# A minibinder against an RNA-binding S4 domain-containing protein

The starting design is an 82-residue minibinder that rests a strand and a helix against its target, an RNA-binding S4 domain-containing protein.

Target: MTRRASGPHSEPGPLPSIRIDKWLWYARVFKSRTQATAFVSKGKVRVNRQRVTKPGAAIRVGDVLTFVRHHDVRIYQVAALGERRGPAVEAQSLYEDLVILEDHSEPGGN

Starting binder: DEANRAYFVHVRVFEGDDEDAPFRGSFVYRPPSREARDELARYFRQQPNVRVRPYQAKHAAHVSAAIDAAFADAEEEEEEEQ

In silico complex, binder last:
């Protein structure tokens, strides 16, 4: 393709996106980018119900991510792509939590 | 809104109450209300060999298939750890 960007009124392709492994790191799902990359590579994340194994796979606002962490089911809808790995409040703003664990006092259950 | 919510109890069953007891299987219950969910969770928490997680889902009709797949993935992952 000889152009970096298409004409502004017929633009179908360059919707904003981010690598899934970077986004998981921004959202503080993982403490390091390397952990996020490994998790995706093992096929442990679904995007819109399909397993993803490419850590650089693109995700977009509105995509639904499904994964299991420490035996807890997590279903996040992407609300924003993020610009950096910010503090926890900023990270939580990147997604809507669609399945909420409502008991934080479960005895012995980890 | 309330009509678009679902309630779940995820119950993981083990061969004892030790931290490293073998996993035996899991169940997902879908009670009709938050109150029924909480009552069911309370019942299962009295059992020494189970671990109980109560959930609420938003947009439940929209994400029902994703929820089913997620709990199946959780069971598969735990079986692989055995």
């Amino acid at each position: 393709m000889t152009r970096r960007a298409s004409g502004p009124h017929s633009e179908p392709g360059p919707l904003p996106s981010i690598r899934i492994d970077k986004w998981l790191w921004y959202a503080r799902v993982f403490k390091s980018r390397t952990q996020a990359t490994a998790f995706v590579s093992k096929g442990k994340v679904r995007v819109n119900r399909q397993r993803v194994t490419k850590p650089g796979a693109a995700i977009r606002v509105g995509d639904v991510l499904t994964f299991v962490r420490h035996h807890d089911v997590r279903i996040y809808q992407v609300a924003a792509l993020g610009e950096r790995r910010g503090p926890a409040v900023e990270a939580q703003s990147l997604y809507e939590d669609l399945v909420i664990l409502e008991d934080h006092s479960e005895p012995g259950g980890n | 809104d309330e009509a678009n919510r679902a309630y779940f109890v995820h119950v993981r069953v083990f061969e004892g109450d030790d931290e490293d007891a073998p996993f035996r299987g899991s169940f997902v219950y879908r009670p009709p209300s938050r109150e029924a969910r909480d009552e069911l969770a309370r019942y299962f928490r009295q059992q020494p060999n189970v671990r109980v997680r109560p959930y609420q889902a938003k947009h439940a009709a929209h994400v029902s298939a994703a929820i089913d797949a997620a709990f199946a993935d959780a069971e598969e992952e735990e079986e692989e750890e055995q």

The binder's third strand makes backbone hydrogen bonds with target Leu98, Ile100 and Glu102. Its second helix covers hydrophobic target residues Val68, Val73, Ile75 and Val99, with salt bridges on either side. All structures and binding changes here come from computer prediction, not laboratory measurement.

Each mutant carries substitutions in the best binder so far, called the incumbent.

## The third strand and second helix

What do lysine 58 to arginine and alanine 65 to phenylalanine do to the interaction? Lys58 forms a salt bridge with target Glu96 and a backbone bond with target Leu98, while Ala65 touches target Arg49.

They tighten the predicted interaction, and this mutant becomes the incumbent. Arg58 keeps the backbone bond but loses the bridge, while Phe65 covers target Asn48 and Arg49. Added helix packing may outweigh the lost bridge, though neither substitution is tested alone.

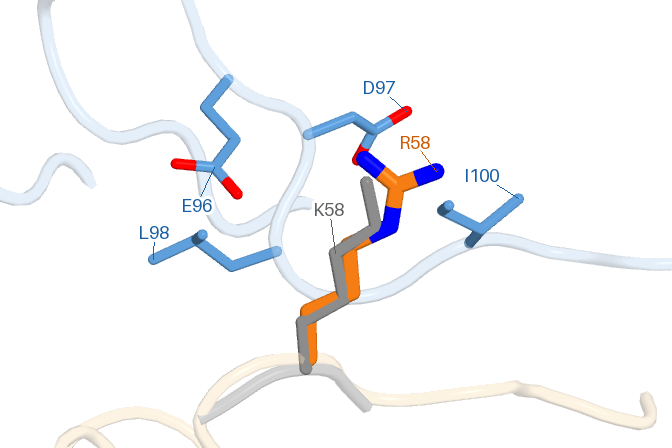
Lysine 58 to arginine near target Glu96 and Leu98, with the old side chain gray, the new one orange and target residues blue. Dashes in these pictures mark polar contacts in a single prediction; the text follows the consensus of the predictions, so the two can differ.

How should arginine 51 to aspartate with arginine 53 to tyrosine be categorised? Binder Arg51 has no steady partner, while Arg53 pairs with target Asp72 and touches target Leu101.

The pair is predicted to be strongly affinity-reducing. Tyr53 keeps only the leucine contact. Losing positive charge beside an acidic stretch of the target is a likely cost.

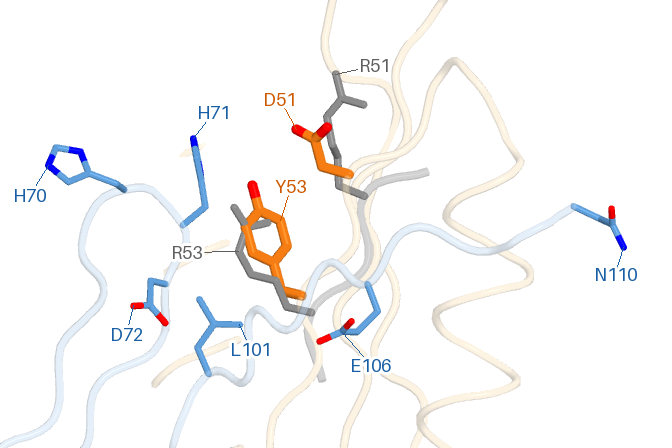
Arginine 53 to tyrosine and arginine 51 to aspartate, with target Asp72 and Leu101.

Do alanine 61 to glutamate, histidine 62 to tyrosine and phenylalanine 65 to alanine make a stronger binder? Of the three, only Phe65 steadily touches the target, at Asn48 and Arg49.

No, the prediction is far weaker, with no reliable placement. Removing the ring may contribute, but the other substitutions could too.

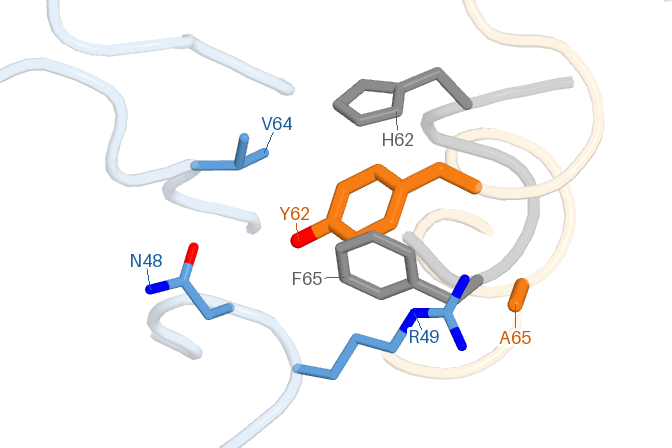
Phenylalanine 65 to alanine and histidine 62 to tyrosine, with target Asn48, Arg49 and Val64.

Is the target held more firmly after arginine 45 to tyrosine, valine 52 to lysine and alanine 66 to threonine? Arg45 pairs with target Asp103, Val52 has no lasting contact, and Ala66 meets target Ile75.

No, much less firmly in the model, which finds no convincing arrangement. A lost salt bridge or crowding beneath the helix could be responsible.

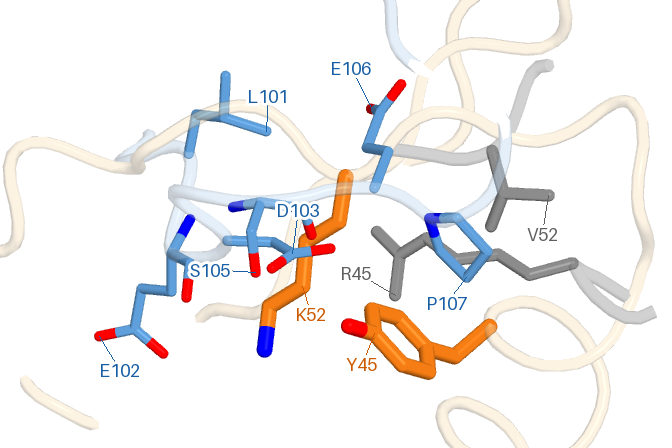
Arginine 45 to tyrosine and valine 52 to lysine, overlaid on the incumbent's pose near target Asp103.

Which way does binding move with alanine 57 to valine, isoleucine 67 to leucine and alanine 70 to phenylalanine? Ala57 grazes target Leu98 and Val99, Ile67 meets target Ile75 and Val99, and Ala70 meets target Val73 and Ile75.

Predicted binding moves sharply downward. Phe70 reaches target Thr66, Phe67 and Val68, but the strand loses its backbone bond to target Glu102. Extra bulk may lever the binder out of position.

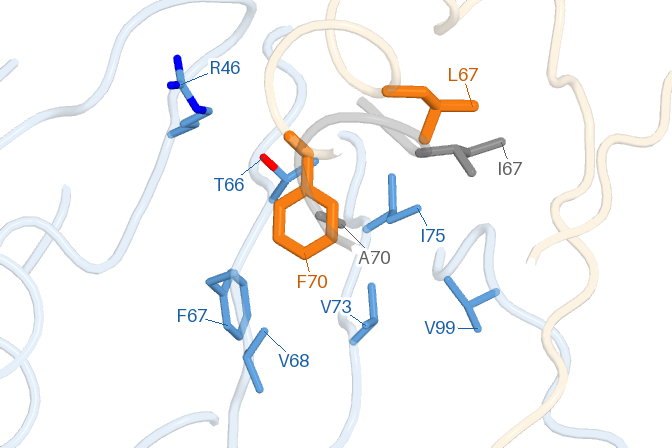
Alanine 70 to phenylalanine and isoleucine 67 to leucine, with target Val68, Val73 and Ile75.

## The charged rim

Would arginine 12 to phenylalanine, arginine 34 to methionine and proline 54 to alanine help or hurt? Arg12 touches target His71, Arg34 pairs with target Glu102, and Pro54 bonds to that glutamate's backbone and touches target Asp103.

Neither, really: predicted binding holds, and the incumbent stays. Phe12 and Met34 only brush their partners, while Ala54 adds a backbone bond to target Asp103. Unlike proline, alanine has an amide hydrogen to donate, which may offset the losses.

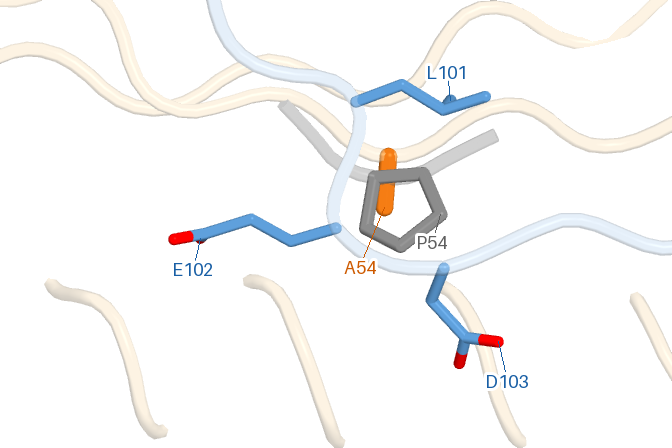
Proline 54 to alanine, with target Glu102 and Asp103.

What do aspartate 73 to glycine and glutamate 76 to serine do? Both acids pair with target Arg51, and Asp73 also with target Arg46.

They greatly loosen the predicted interaction, leaving the pose uncertain. Neither replacement can form salt bridges, and glycine may also destabilise the helix.

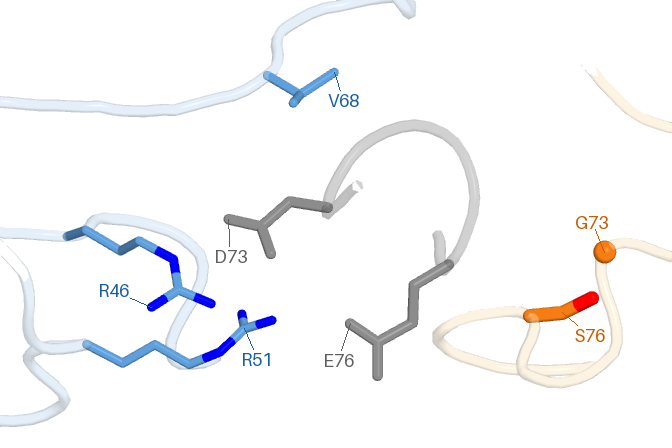
Aspartate 73 to glycine and glutamate 76 to serine, overlaid on the incumbent's pose near target Arg46 and Arg51.

Are alanine 57 to arginine and alanine 69 to glycine affinity-enhancing, reducing or neutral? Ala57 skims target Leu98 and Val99, and Ala69 rests against target Arg46.

They are strongly affinity-reducing in the prediction, with no dependable pose. A long, charged side chain may suit this hydrophobic spot poorly, and glycine again enters the helix.

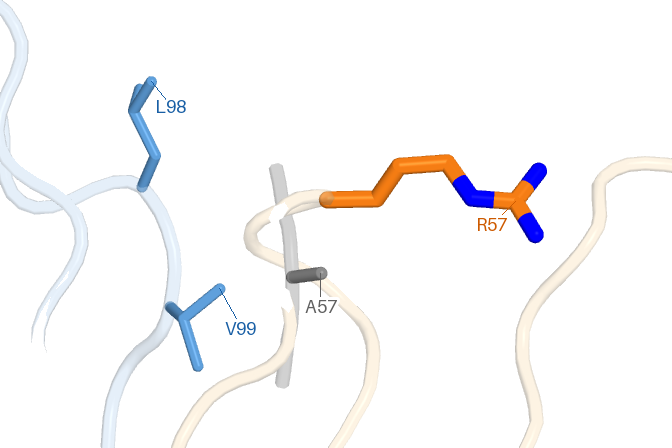
Alanine 57 to arginine, overlaid on the incumbent's pose near target Leu98 and Val99.

Is the binder stronger with arginine 12 to glutamate and arginine 51 to glutamine? Arg12 lies against target His71, while binder Arg51 lacks a regular partner.

No, it is predicted to be far weaker and cannot be placed reliably. Direct contacts explain little, although a more negative binder may be repelled by the target's acidic tail.

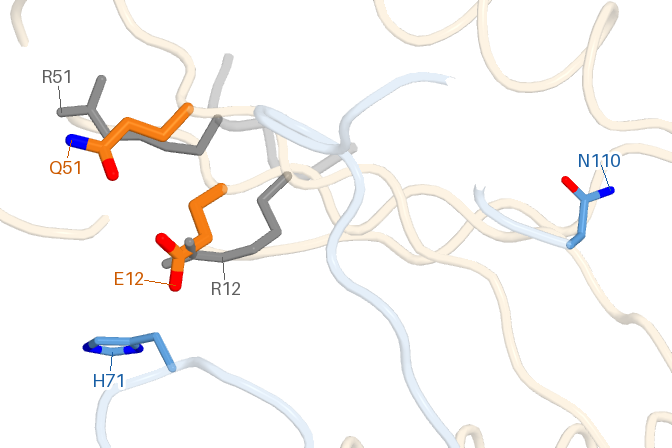
Arginine 12 to glutamate and arginine 51 to glutamine, with target His71 and Asn110.

Do arginine 34 to glutamine, valine 52 to alanine and arginine 58 to glycine leave the target bound more firmly? Arg34 pairs with target Glu102, Val52 has no steady partner, and Arg58 bonds to the backbone of target Leu98.

No, the computed hold is far less firm and its geometry unclear. Alanine and glycine favor strands less than the residues they replace, so the third strand may fray.

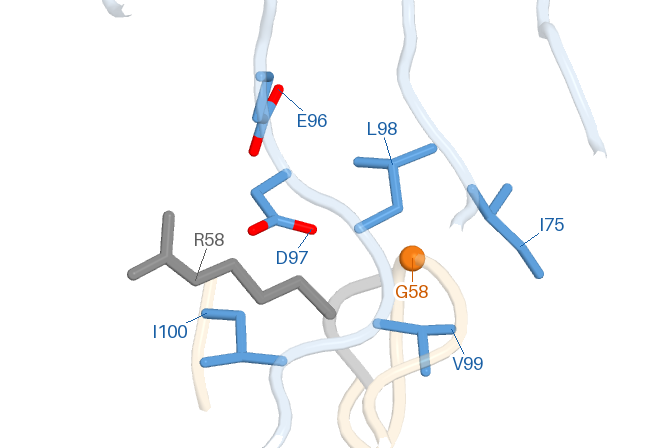
Arginine 58 to glycine, overlaid on the incumbent's pose near target Glu96 and Leu98.

## The helical face and its surroundings

Where does binding go with isoleucine 67 to histidine and glutamate 77 to phenylalanine? Ile67 sits against target Ile75 and Val99, and Glu77 pairs with target Lys44.

It goes steeply downward in the prediction. The binder shifts, His67 has no stable contact, and Phe77 meets target His71. Histidine is probably too polar for the hydrophobic patch, and the lost bridge may add to the cost.

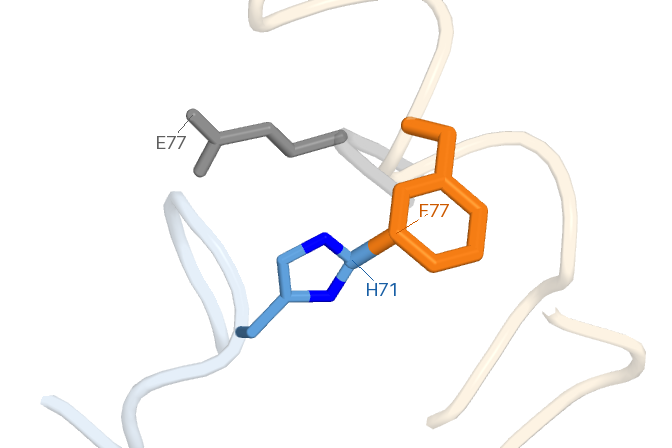
Glutamate 77 to phenylalanine near target His71, with the old binder overlaid on the new pose.

Would arginine 37 to asparagine and alanine 70 to methionine help or hurt? Arg37 pairs with target Glu102, and Ala70 lies against target Val73 and Ile75.

They are expected to hurt badly, and no clear pose emerges. Both mutants that enlarge position 70 fare poorly, suggesting limited room, though neither isolates it.

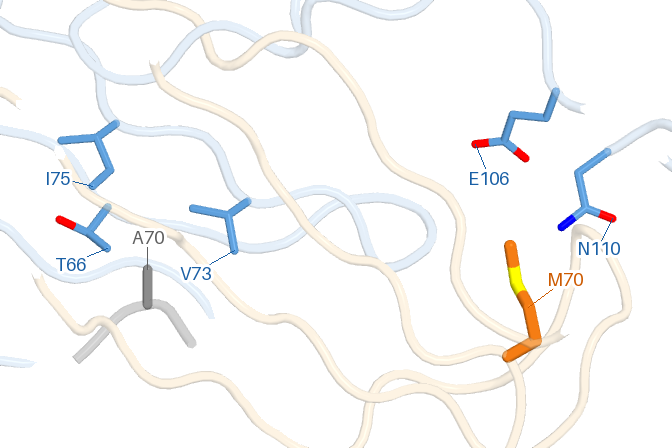
Alanine 70 to methionine, overlaid on the incumbent's pose near target Val73 and Ile75.

What happens with arginine 51 to tyrosine, arginine 58 to glutamine and glutamate 78 to proline? Binder Arg51 has no fixed partner, Arg58 shares a backbone bond with target Leu98, and Glu78 hydrogen-bonds to target His71.

The modelled interaction loosens greatly. Gln58 adds a hydrogen bond to target Glu96, but binder His59 loses its own. Pro78 only grazes the histidine and may distort the helix.

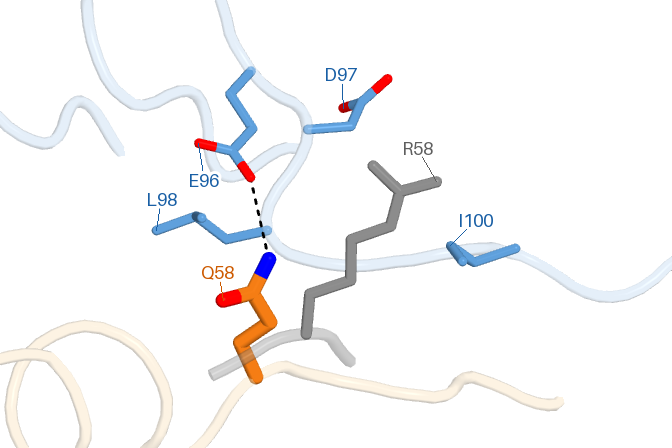
Arginine 58 to glutamine, with target Glu96 and Leu98.

What kind of change is phenylalanine 65 to leucine with phenylalanine 71 to valine? Phe65 covers target Asn48 and Arg49, and Phe71 touches target Val73.

It is strongly affinity-reducing by computation, with no trustworthy pose. The smaller side chains may leave gaps that the rings fill.

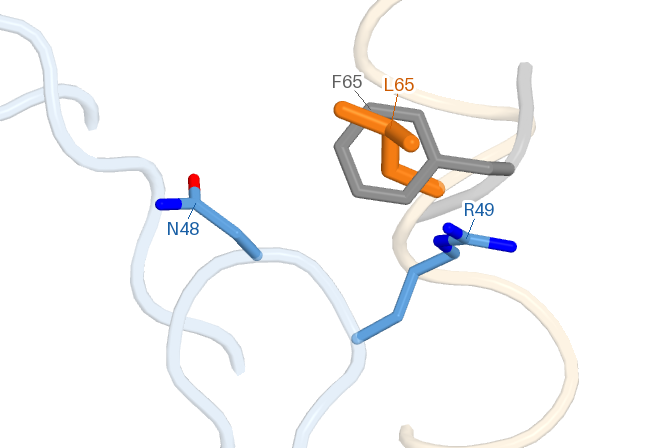
Phenylalanine 65 to leucine, with target Asn48 and Arg49.

## Where the target's loops meet its strands

Do arginine 51 to glutamate, arginine 58 to glutamine and glutamate 76 to alanine give a stronger binder? Binder Arg51 makes no steady contact, Arg58 bonds to the backbone of target Leu98, and Glu76 pairs with the target's own Arg51.

No, it is predicted to be weaker. The backbone bond survives, but neither Glu51 nor Ala76 engages the target. The missing salt bridge is a plausible contributor.

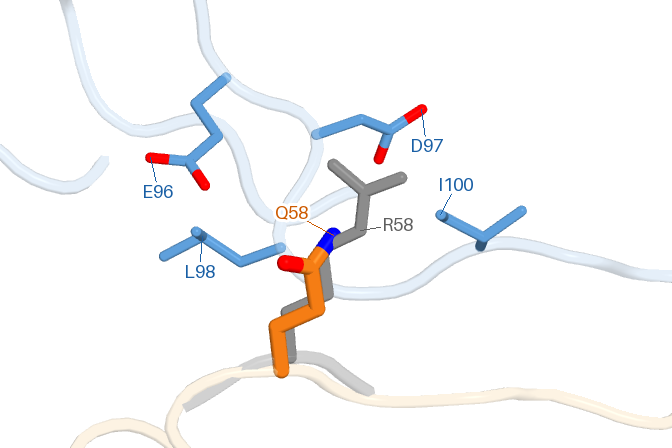
Arginine 58 to glutamine, with target Glu96, Asp97 and Leu98.

Is the grip firmer with arginine 45 to lysine, phenylalanine 71 to isoleucine and aspartate 73 to glutamate? Arg45 pairs with target Asp103, Phe71 meets target Val73, and Asp73 bridges target Arg46 and Arg51.

No, the predicted grip is much looser. The binder moves, Lys45 and Ile71 lose contact, and Glu73 merely brushes target Val68. Charges are unchanged, so shape and reach probably matter.

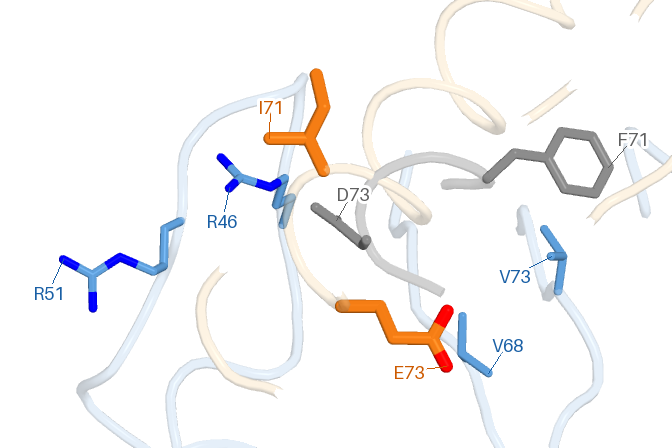
Aspartate 73 to glutamate and phenylalanine 71 to isoleucine, with target Arg46, Arg51 and Val73.

In which direction do arginine 34 to lysine and histidine 59 to valine move binding? Arg34 pairs with target Glu102, and His59, in a loop, hydrogen-bonds to target Glu96.

Predicted binding falls sharply, and the pose is unresolved. An earlier mutant tolerates losing Arg34, so suspicion leans toward Val59, whose side chain cannot hydrogen-bond.

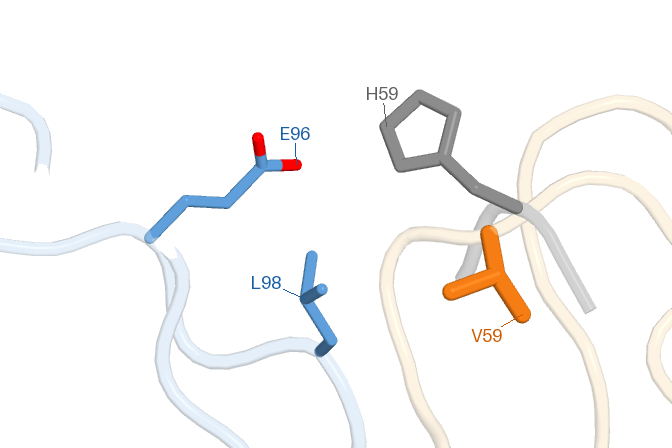
Histidine 59 to valine, overlaid on the incumbent's pose near target Glu96 and Leu98.

Would proline 54 to arginine, arginine 58 to lysine and alanine 74 to phenylalanine help or hurt? Pro54 and Arg58 make backbone bonds with target Glu102 and Leu98 respectively, and Ala74 touches target Val68.

They are predicted to help, and this mutant becomes the incumbent. Arg54 adds a salt bridge and a hydrogen bond to target Asp103, Lys58 restores the bridge to target Glu96, and Phe74 spreads across target Val68, His71, Asp72 and Val73. Charge pairing and broader packing may both contribute.

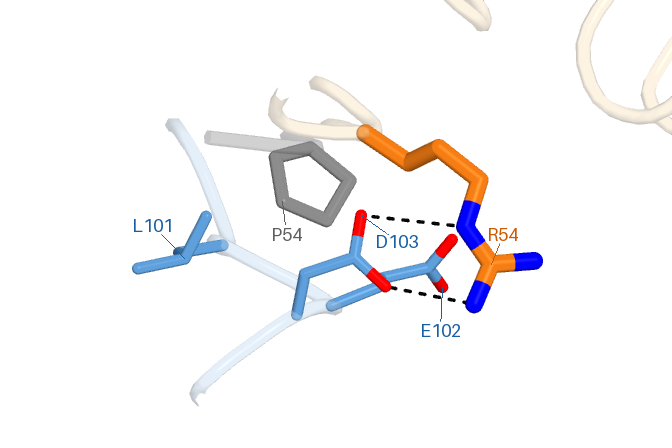
Proline 54 to arginine, with target Leu101, Glu102 and Asp103.

## The whole interface

That mutant is the best overall, with far better predicted binding than the start. It carries Arg54, Phe65 and Phe74, with position 58 back to lysine.

Final binder: DEANRAYFVHVRVFEGDDEDAPFRGSFVYRPPSREARDELARYFRQQPNVRVRRYQAKHAAHVSFAIDAAFADFEEEEEEEQ

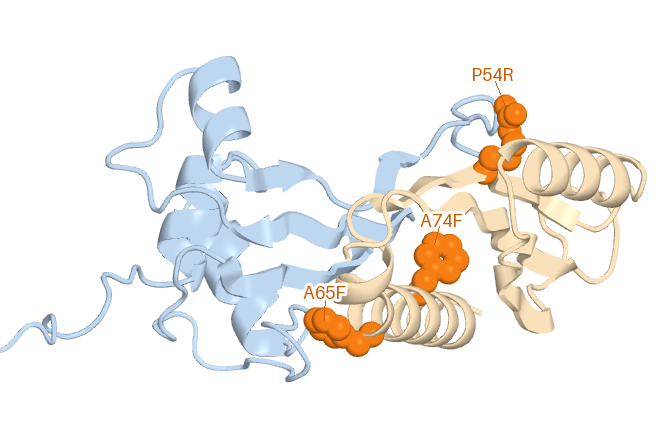
The final complex, with the target pale blue, the binder pale orange and side chains that differ from the start as orange spheres.

The predictions favor a binder strand whose positions 54, 56 and 58 pair with the target's backbone. Around it, binder Arg45, Arg53, Arg54, Lys58 and His59 complement the target's acids. On the binder's helix, they favor aromatic rings at 65, 71 and 74, hydrophobic Ile67, small residues at 66 and 70, and acids at 73, 76 and 77 facing the target's basic residues.

Because the substitutions come in groups, these preferences are inferences. The predictions argue against crowding position 70, putting a polar residue at 67, adding glycine or proline to the contact helix, and stripping positive charge from the third strand.